Mutating an antibody Fv against a Breznakia recombinase

The starting design is an antibody Fv modelled against a DNA invertase Pin-like site-specific DNA recombinase from Breznakia, possibly just one domain of it. All structures and binding effects described here are computed, and none is measured.

Target: MTKIKFIAVYTHEGNGTNHLTDHEDCYAFLGAYELKYGTKNYAEKDIESEEKPQLLDLQYDMRDGLVSLVVVSELSRLATTKTELKNYLNIFKENNIGLVSLKEKIEIDFEDSIKQ

Starting design: VH: QVQLQQPGAEVVKPGASVRLSCKASGYTFTSYYMNWVKQRPGQGLEWIGNINPENGETNHNEKFKSKATLTADTSSSTAYMQLSSLTSDDSAVYYCARHDQKYGAFDYWGQGTTLTVSS VL: DVQMTQSPASLSVSVGETVTITCRASENILGFLAWYQQKQGKSPQLLVYAVSKLEAGVPSRFSGSGSGTQYSLKINSLQSEDFGSYYCQHVLNTPFTFGSGTKLEIK

In silico complex, binder last:
């Protein structure tokens, strides 16, 4: 059975300002792709906590084959250390998931991942 | 009503082999990895390995790679573990457990088979 | 391979007390962690998955937390049916190793 994949937008919602900027920037980048491929927003509300429950849900959705692309405002939303970042990049690679990070201007497998 | 049915006990002699069974019901057998776990009396849990019943792919804890052979029969919805060259160290309870697809936790467990290796 | 270090190994407590069991992974496991309860003579049962999500039927006095390499299971207002053994497990990659266990005994 083929599951319909979606674009995951991961945002930090802190005390308001960062979330609004993340959300607006990520969806402005996506433009028409949002309507064509569907999206799911994973918004962290307690950005000072290390637990990151929305990122954890995103990780499980990636392993379940539901995600084609992850979009973040910057890499630090995903990881604060090089080791953490390497682990996430391995998950992306193992599951054929593209990555866009706006601040660093990174686009790994962007169009190829969403066309699948 | 997911159920994993295992025989309650097996008694075997040292040096022999045994095949333990785990019969699944209440779900689509081929959609979930089946795991095997060892627990010696009064001891903790050891992961032995798993099998994907759809394609027969297996993964093993290196400690058990030469000891345990994992197979699955999709027509009977039954996973099997064969333990070879048995010694007293193999005397334990052996569980099968289903691997949750999304979260990877072992959400359903068999009742366990108590294996006694005795002269 | 990821090793799971669990503490304490055993704990003697009274009904009504609050208990915390900790689990340390040798590597960052990214929150791919589950907890199991095993009562004497029974199979293990899934208690908590994805760090903090309670399996259906698990009382709210149980809570899980943690991230990275450090994880905890907390039992508030312990009840008599909570005695037994508890195991953490990482589910990041194979081998899916368990912690050594915590035996929770009545004082």
């Amino acid at each position: 059975m083929t599951k319909i994949k979606f674009i995951a937008v991961y945002t930090h919602e802190g005390n308001g300002t960062n979330h609004l900027t993340d959300h607006e920037d990520c969806y402005a980048f996506l433009g028409a792709y949002e309507l064509k491929y569907g999206t799911k927003n994973y918004a962290e509300k307690d950005i000072e906590s290390e637990e990151k429950p929305q990122l954890l849900d995103l990780q499980y959705d990636m392993r379940d084959g539901l995600v084609s692309l992850v979009v973040v405002s910057e890499l630090s939303r995903l990881a604060t250390t090089k080791t953490e970042l390497k682990n996430y990049l391995n998950i992306f690679k193992e599951n054929n998931i593209g990555l866009v990070s706006l601040k660093e201007k990174i686009e790994i497998d962007f169009e190829d991942s969403i066309k699948q | 009503q997911v159920q994993l049915q295992q025989p309650g006990a097996e008694v075997v002699k040292p040096g022999a082999s045994v095949r333990l069974s785990c019969k699944a019901s209440g779900y689509t057998f081929t959609s979930y990895y089946m795991n095997w776990v060892k627990q010696r009396p009064g001891q903790g849990l050891e992961w032995i390995g798993n099998i994907n019943p759809e394609n027969g792919e297996t993964n093993h804890n290196e400690k058990f790679k030469s000891k345990a052979t994992l197979t699955a029969d999709t027509s009977s919805s039954t996973a099997y573990m064969q333990l070879s060259s048995l010694t007293s160290d193999d005397s334990a309870v052996y569980y099968c457990a289903r691997h949750d697809q999304k979260y990877g936790a072992f959400d359903y467990w068999g009742q366990g088979t108590t294996l006694t290796v005795s002269s | 391979d990821v090793q799971m270090t669990q503490s304490p190994a055993s704990l003697s407590v009274s009904v009504g007390e609050t208990v915390t069991i900790t689990c340390r992974a040798s590597e960052n496991i990214l929150g791919f962690l589950a907890w199991y309860q095993q009562k004497q003579g029974k199979s293990p049962q899934l208690l908590v998955y994805a760090v903090s999500k309670l399996e259906a039927g698990v009382p709210s006095r149980f809570s899980g937390s943690g991230s990275g390499t450090q994880y905890s299971l907390k039992i508030n207002s312990l009840q008599s049916e909570d005695f037994g053994s508890y195991y953490c497990q990482h589910v990041l990659n194979t081998p899916f190793t368990f912690g050594s266990g915590t035996k929770l005994e009545i004082k």

Binder residues are marked VH or VL and numbered sequentially along each chain. The Fv sits mainly on target helices. VH Lys102, VH Tyr103, VL Phe32 and VL Ala50 gather around target Tyr60, while VL Leu30 lies against target Asn87 and Tyr88. Salt bridges join VH Lys102 to target Asp61 and VL Lys53 to target Asp57. Each mutant is made from and compared with the template, the best design so far.

What does VL Phe32Asn + VL Leu33Ile + VL Val51Glu + VL Val91Tyr do?

Result: The modelled interaction gets weaker, and no reliable pose emerges. The mutant removes a ring from target Gln59, Tyr60 and Arg63 and puts a charge where valine meets target Leu56. Either could hurt, but the four effects cannot be separated.

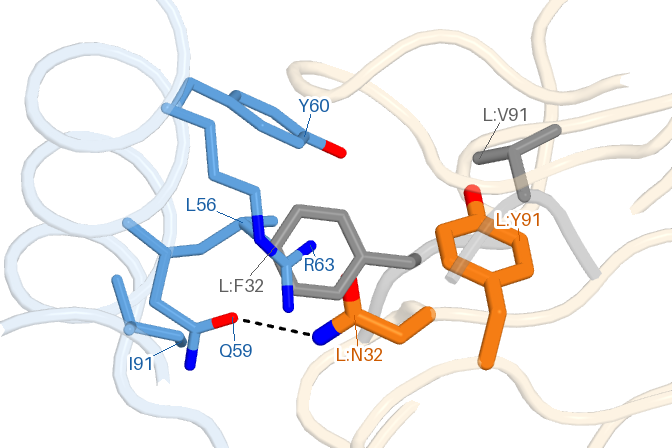
VL Phe32Asn + VL Val91Tyr near target Tyr60 and Arg63, with old side chains gray, new ones orange and target residues blue. Throughout, dashed lines are the polar contacts of just the one model drawn; only those that persist from model to model count as bonds in the text.

What about VL Val51Thr?

Result: Predicted binding weakens, and the pose becomes uncertain. Threonine has roughly valine's shape but replaces a methyl with a hydroxyl, suggesting that target Leu56 prefers a nonpolar neighbour in CDR-L2.

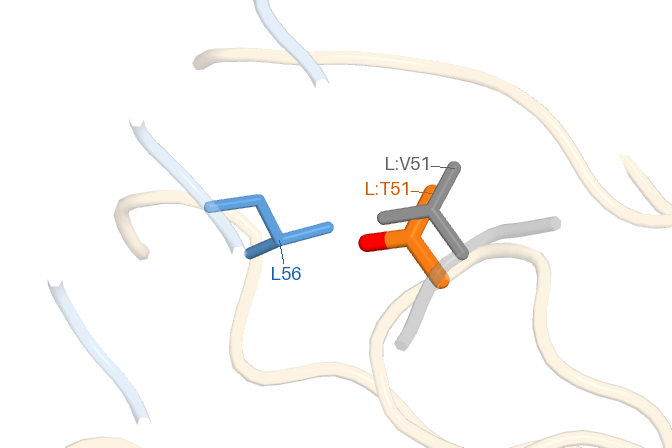
VL Val51Thr beside target Leu56.

How does VH His99Arg fare?

Result: The modelled interaction is weaker, with no dependable placement. This CDR-H3 histidine has no steady target contact, so lost contacts do not explain the outcome.

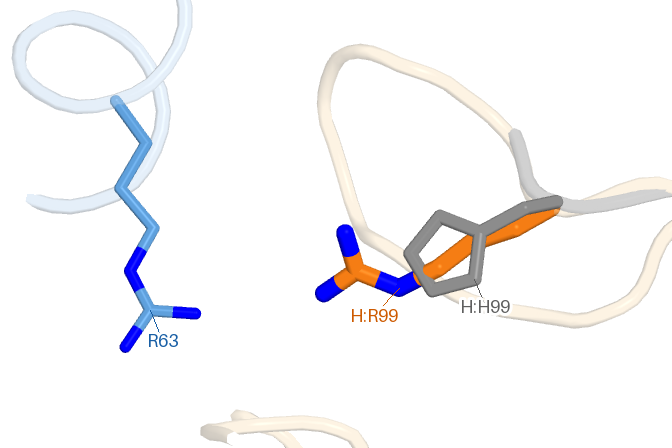
VH His99Arg laid onto the template's pose, with target Arg63.

What happens with VL Leu30Met?

Result: The modelled interaction gets stronger, and this mutant becomes the template. Like leucine, the CDR-L1 methionine rests against target Asn87 and Tyr88 and has a backbone hydrogen bond to target Gln59. Its longer, more flexible side chain may fit the same surface better.

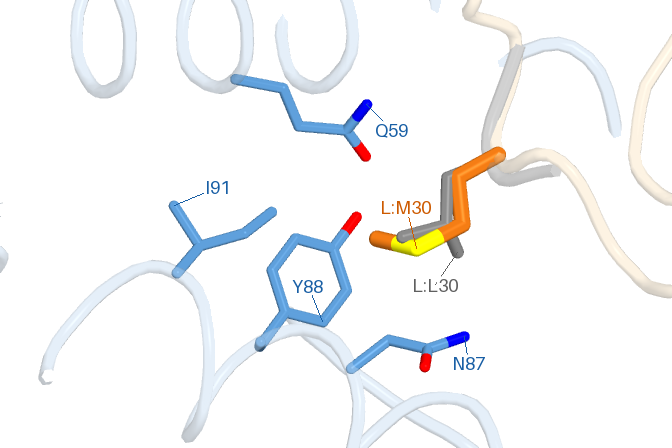
VL Leu30Met with target Gln59, Asn87 and Tyr88.

What follows from VH Gln101Lys?

Result: Predicted binding strengthens, and the mutation is carried forward. The glutamine has no steady partner, whereas the lysine makes a backbone hydrogen bond to target Arg63. VH Lys102 gains a salt bridge to target Asp64 and VL Asn28 meets target Glu84, though VL Gly66 loses its backbone hydrogen bond to target Glu51. The benefit may come from a small shift in how the loops sit.

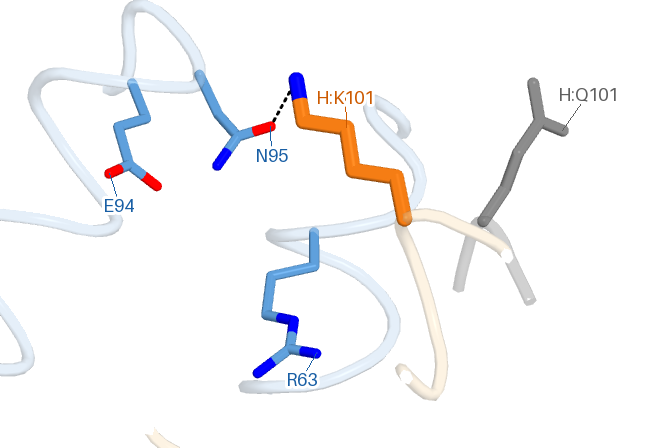
VH Gln101Lys with target Arg63, Glu94 and Asn95, the old binder laid onto the new pose.

How about VH Lys101Asp + VH Gly104His + VL Phe32Met + VL Leu33Ile?

Result: The modelled interaction is far weaker, and the Fv has no clear placement. Reversing a CDR-H3 charge, adding bulk beside target Arg63 and taking a ring away from target Tyr60 are all possible causes.

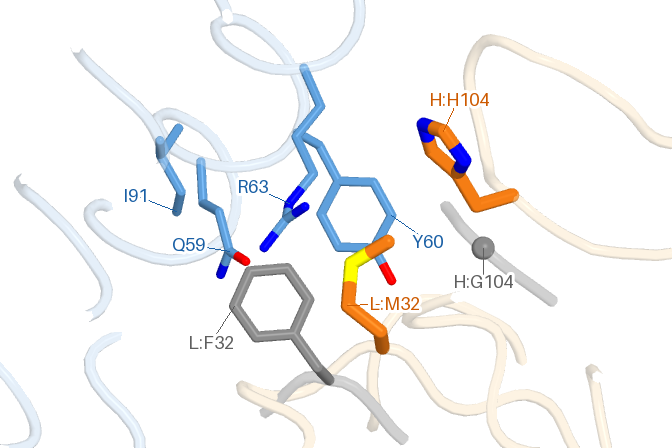
VL Phe32Met + VH Gly104His with target Gln59, Tyr60 and Arg63.

What does VH Lys102Met change?

Result: Predicted binding falls sharply, leaving no trustworthy pose. The lysine lies against target Tyr60 and pairs with target Asp61 and Asp64. Methionine offers a similar flexible chain without the charge, so the salt bridges probably matter.

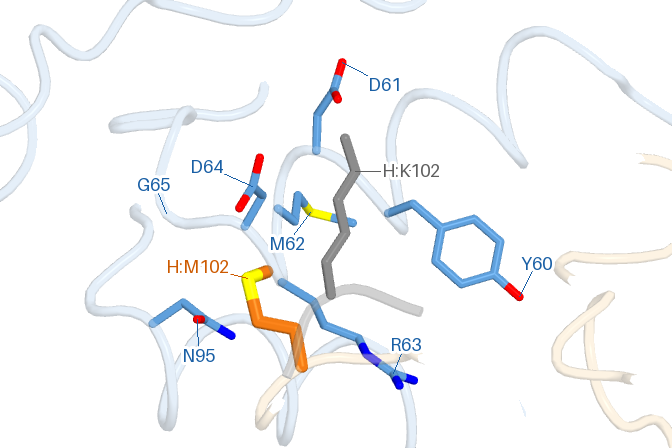
VH Lys102Met laid onto the template's pose, with target Tyr60, Asp61 and Asp64.

And VH Lys102Leu?

Result: The modelled interaction is again much weaker and the pose unresolved. Leucine cannot pair with the target's aspartates either, supporting the inference that this position needs a positive charge.

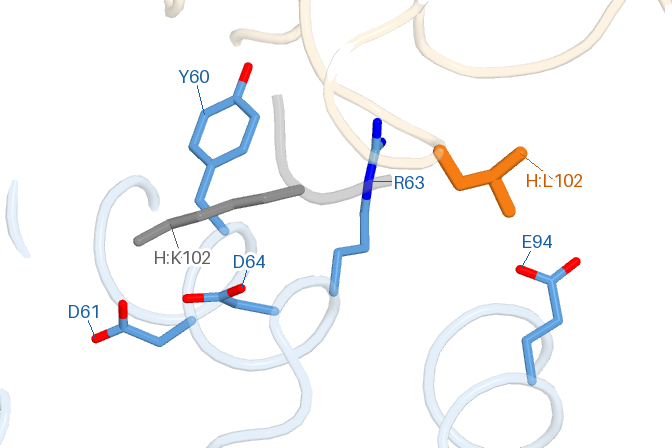
VH Lys102Leu laid onto the template's pose, with target Tyr60, Asp61 and Asp64.

What comes of VH Tyr103Arg + VH Gly104Gln + VL Leu33Trp + VL Leu92Trp?

Result: The modelled interaction weakens, and the Fv sits differently. VH Arg103 loses the tyrosine's contact with target Tyr60, and VL Trp33 has no steady partner. VH Gln104 now meets target His23, while VL Trp92 lies against target Asn41, Ala43 and Gln54. These contacts apparently do not make up for the old arrangement.

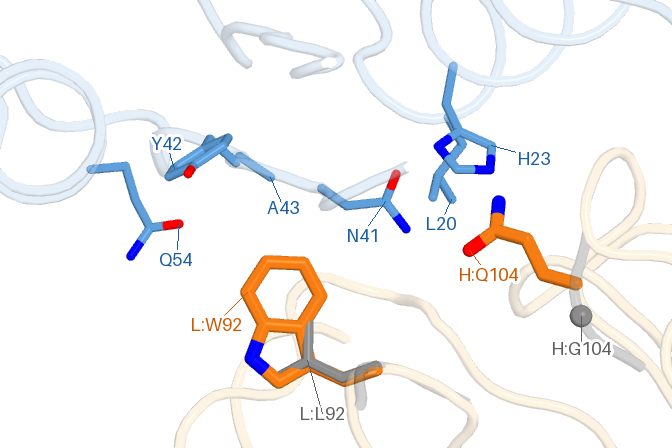
VL Leu92Trp + VH Gly104Gln with target His23, Asn41, Ala43 and Gln54, the old binder laid onto the new pose.

How does VL Gly31Thr + VL Leu33Gly + VL Val51Ile + VL Leu92Tyr fare?

Result: Predicted binding is far weaker, with no settled pose. VL Gly31 has a backbone hydrogen bond to target Tyr60 in the template. Removing one glycine and adding another may reshape CDR-L1, though no single mutation can be blamed.

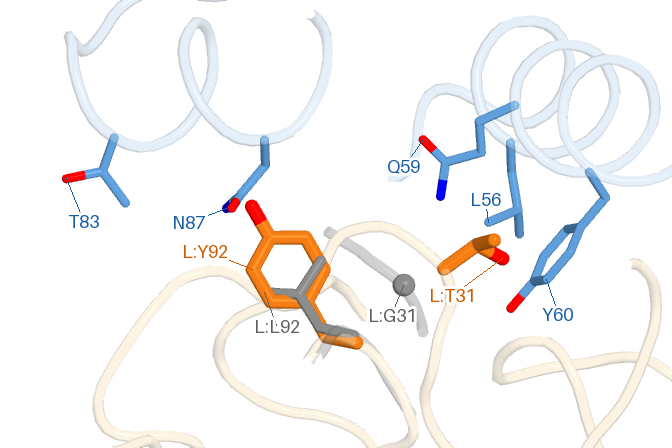
VL Gly31Thr + VL Leu92Tyr laid onto the template's pose, with target Gln59, Tyr60 and Asn87.

What happens with VH His99Glu + VL Phe32Tyr + VL Val91Phe + VL Phe96Ser?

Result: The modelled interaction gets much stronger, and all four mutations enter the template. VL Tyr32 keeps a ring against target Gln59, Tyr60 and Arg63 and adds a hydrogen bond to that glutamine. VL Phe91 reaches target Tyr60, whereas valine only brushes target Arg63. Neither VH Glu99 nor VL Ser96 steadily touches the target. Elsewhere, VH Lys102 settles against target Asp61, VL Gly66 regains its bond to target Glu51, and VL Asn28 leaves target Glu84. The two aromatic mutations are plausible contributors, but this mutant isolates neither.

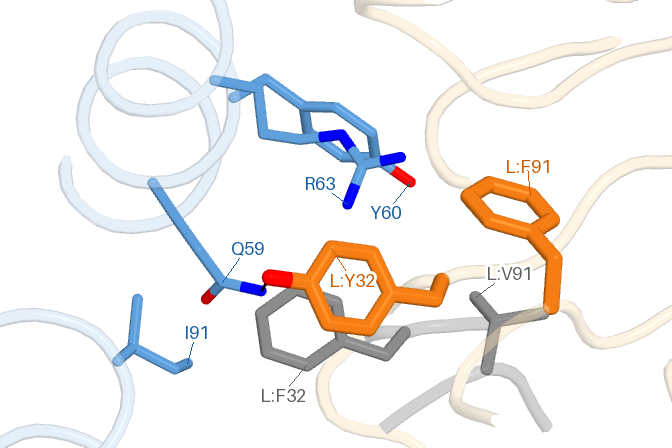
VL Phe32Tyr + VL Val91Phe with target Gln59, Tyr60 and Arg63.

What does VL Phe91Leu do?

Result: Predicted binding drops steeply. Leucine has a backbone hydrogen bond to target Arg63 but gives up the packing against target Tyr60, and VH Lys102 loses its bonds to target Arg63 and Asp64. This CDR-L3 position seems to need a ring's reach and flat face as well as nonpolar character.

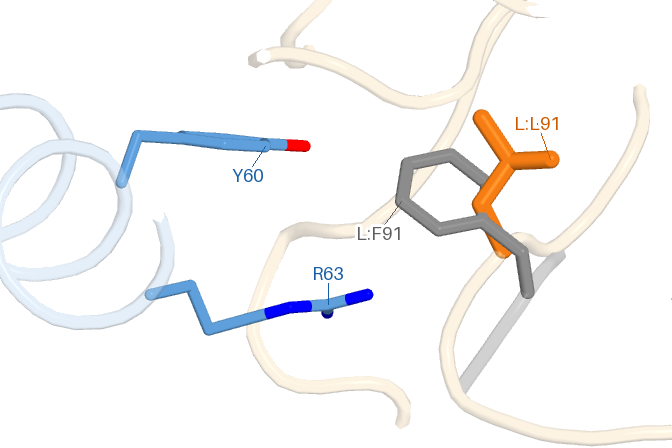
VL Phe91Leu with target Tyr60 and Arg63.

What about VH Tyr103Lys?

Result: The modelled interaction becomes far weaker. Lysine only grazes target Tyr60, and neighbouring VH Lys102 loses its hold on target Tyr60 and Asp61. The ring probably both covers the target and positions its neighbour.

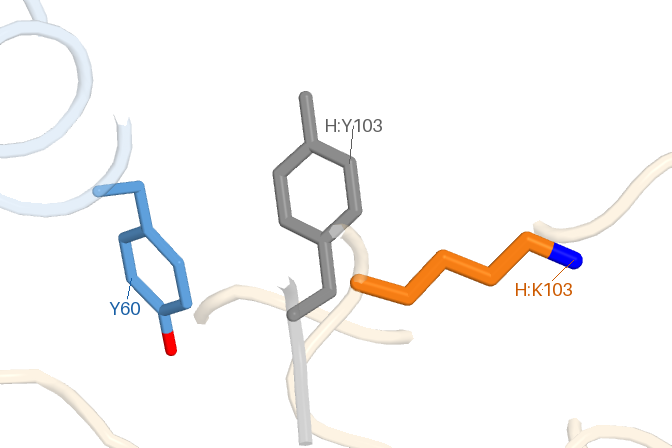
VH Tyr103Lys beside target Tyr60.

And VH Tyr103Trp?

Result: Predicted binding is about the same, so the template keeps tyrosine. Tryptophan also lies against target Tyr60, suggesting that either aromatic serves. The salt bridge from VH Lys102 to target Asp64 disappears at no evident net cost.

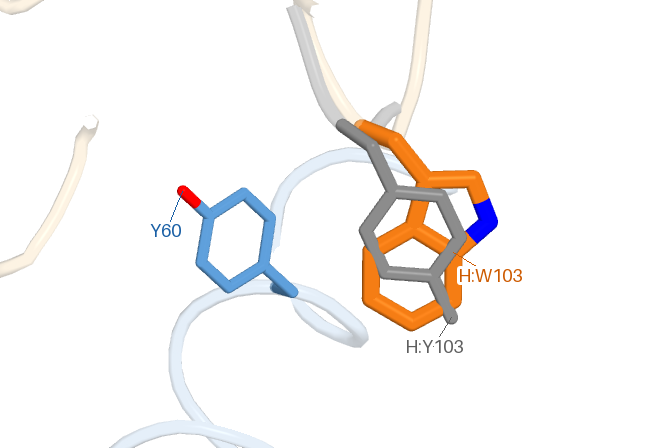
VH Tyr103Trp beside target Tyr60.

What does VL Met30Ala change?

Result: The modelled interaction gets weaker. Alanine keeps the backbone hydrogen bond to target Gln59 but falls short of target Asn87 and Tyr88, and VL Tyr32 loses its hydrogen bond. Together with the leucine comparison, this suggests that side-chain length matters here.

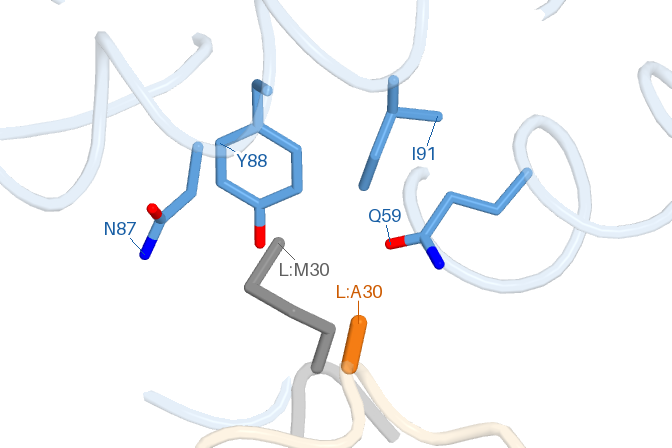
VL Met30Ala with target Gln59, Asn87 and Tyr88.

What comes of VH Lys101Ser + VH Gly104Lys + VL Met30Leu + VL Tyr32Phe?

Result: Predicted binding weakens greatly. Lacking the hydroxyl, VL Phe32 makes no hydrogen bond to target Gln59. VL Leu30 keeps methionine's partners, both new VH residues merely skim the target, and VH Lys102 loses its bonds to target Arg63 and Asp64. Removing two earlier favorable mutations may add to the cost, which new hydrogen bonds from VL Asn28 and VL Phe91 do not offset.

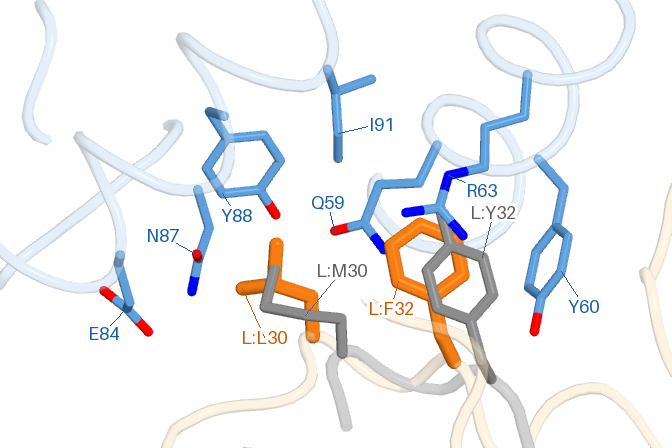
VL Met30Leu + VL Tyr32Phe with target Gln59, Tyr60, Asn87 and Tyr88.

How does VL Lys53His fare?

Result: The modelled interaction is essentially unchanged, and lysine stays. A hydrogen bond replaces the salt bridge to target Asp57, so a polar partner may be enough there.

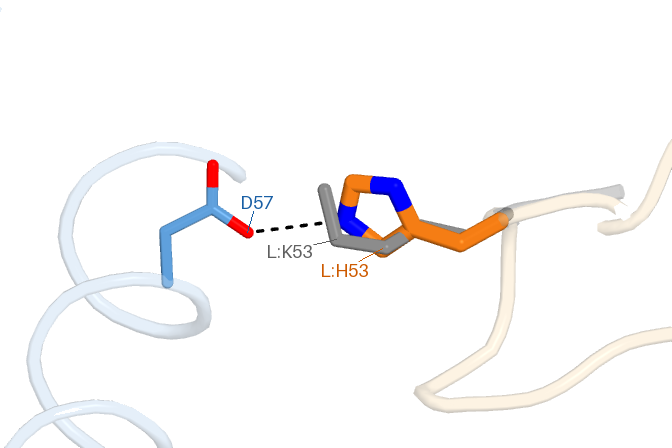
VL Lys53His beside target Asp57.

The best design overall carries VH His99Glu + VH Gln101Lys + VL Leu30Met + VL Phe32Tyr + VL Val91Phe + VL Phe96Ser. Its modelled interaction is far stronger than the starting design's, and its interface is predicted with confidence.

Final design: VH: QVQLQQPGAEVVKPGASVRLSCKASGYTFTSYYMNWVKQRPGQGLEWIGNINPENGETNHNEKFKSKATLTADTSSSTAYMQLSSLTSDDSAVYYCAREDKKYGAFDYWGQGTTLTVSS VL: DVQMTQSPASLSVSVGETVTITCRASENIMGYLAWYQQKQGKSPQLLVYAVSKLEAGVPSRFSGSGSGTQYSLKINSLQSEDFGSYYCQHFLNTPSTFGSGTKLEIK

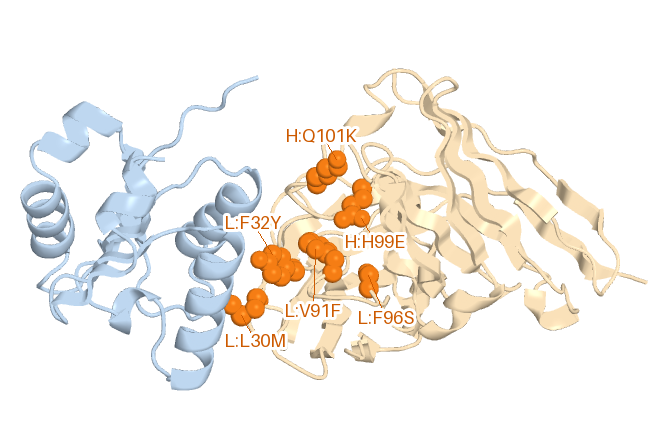
The whole final complex, with the target pale blue, the binder pale orange and side chains that differ from the start as orange spheres.

What does this target want from a binder?

The predictions favor aromatic rings around target Tyr60: phenylalanine at VL 91, tyrosine or tryptophan at VH 103, and probably tyrosine at VL 32, which also bonds to target Gln59 but is never varied alone. They favor lysine at VH 102 facing target Asp61 and Asp64, another lysine at VH 101, methionine at VL 30 against target Asn87 and Tyr88, and valine at VL 51 beside target Leu56. Lysine or histidine at VL 53 suits target Asp57. They argue against uncharged replacements at VH 102, losing the rings at VH 103 or VL 91, shortening VL 30, adding polarity at VL 51, and arginine at VH 99.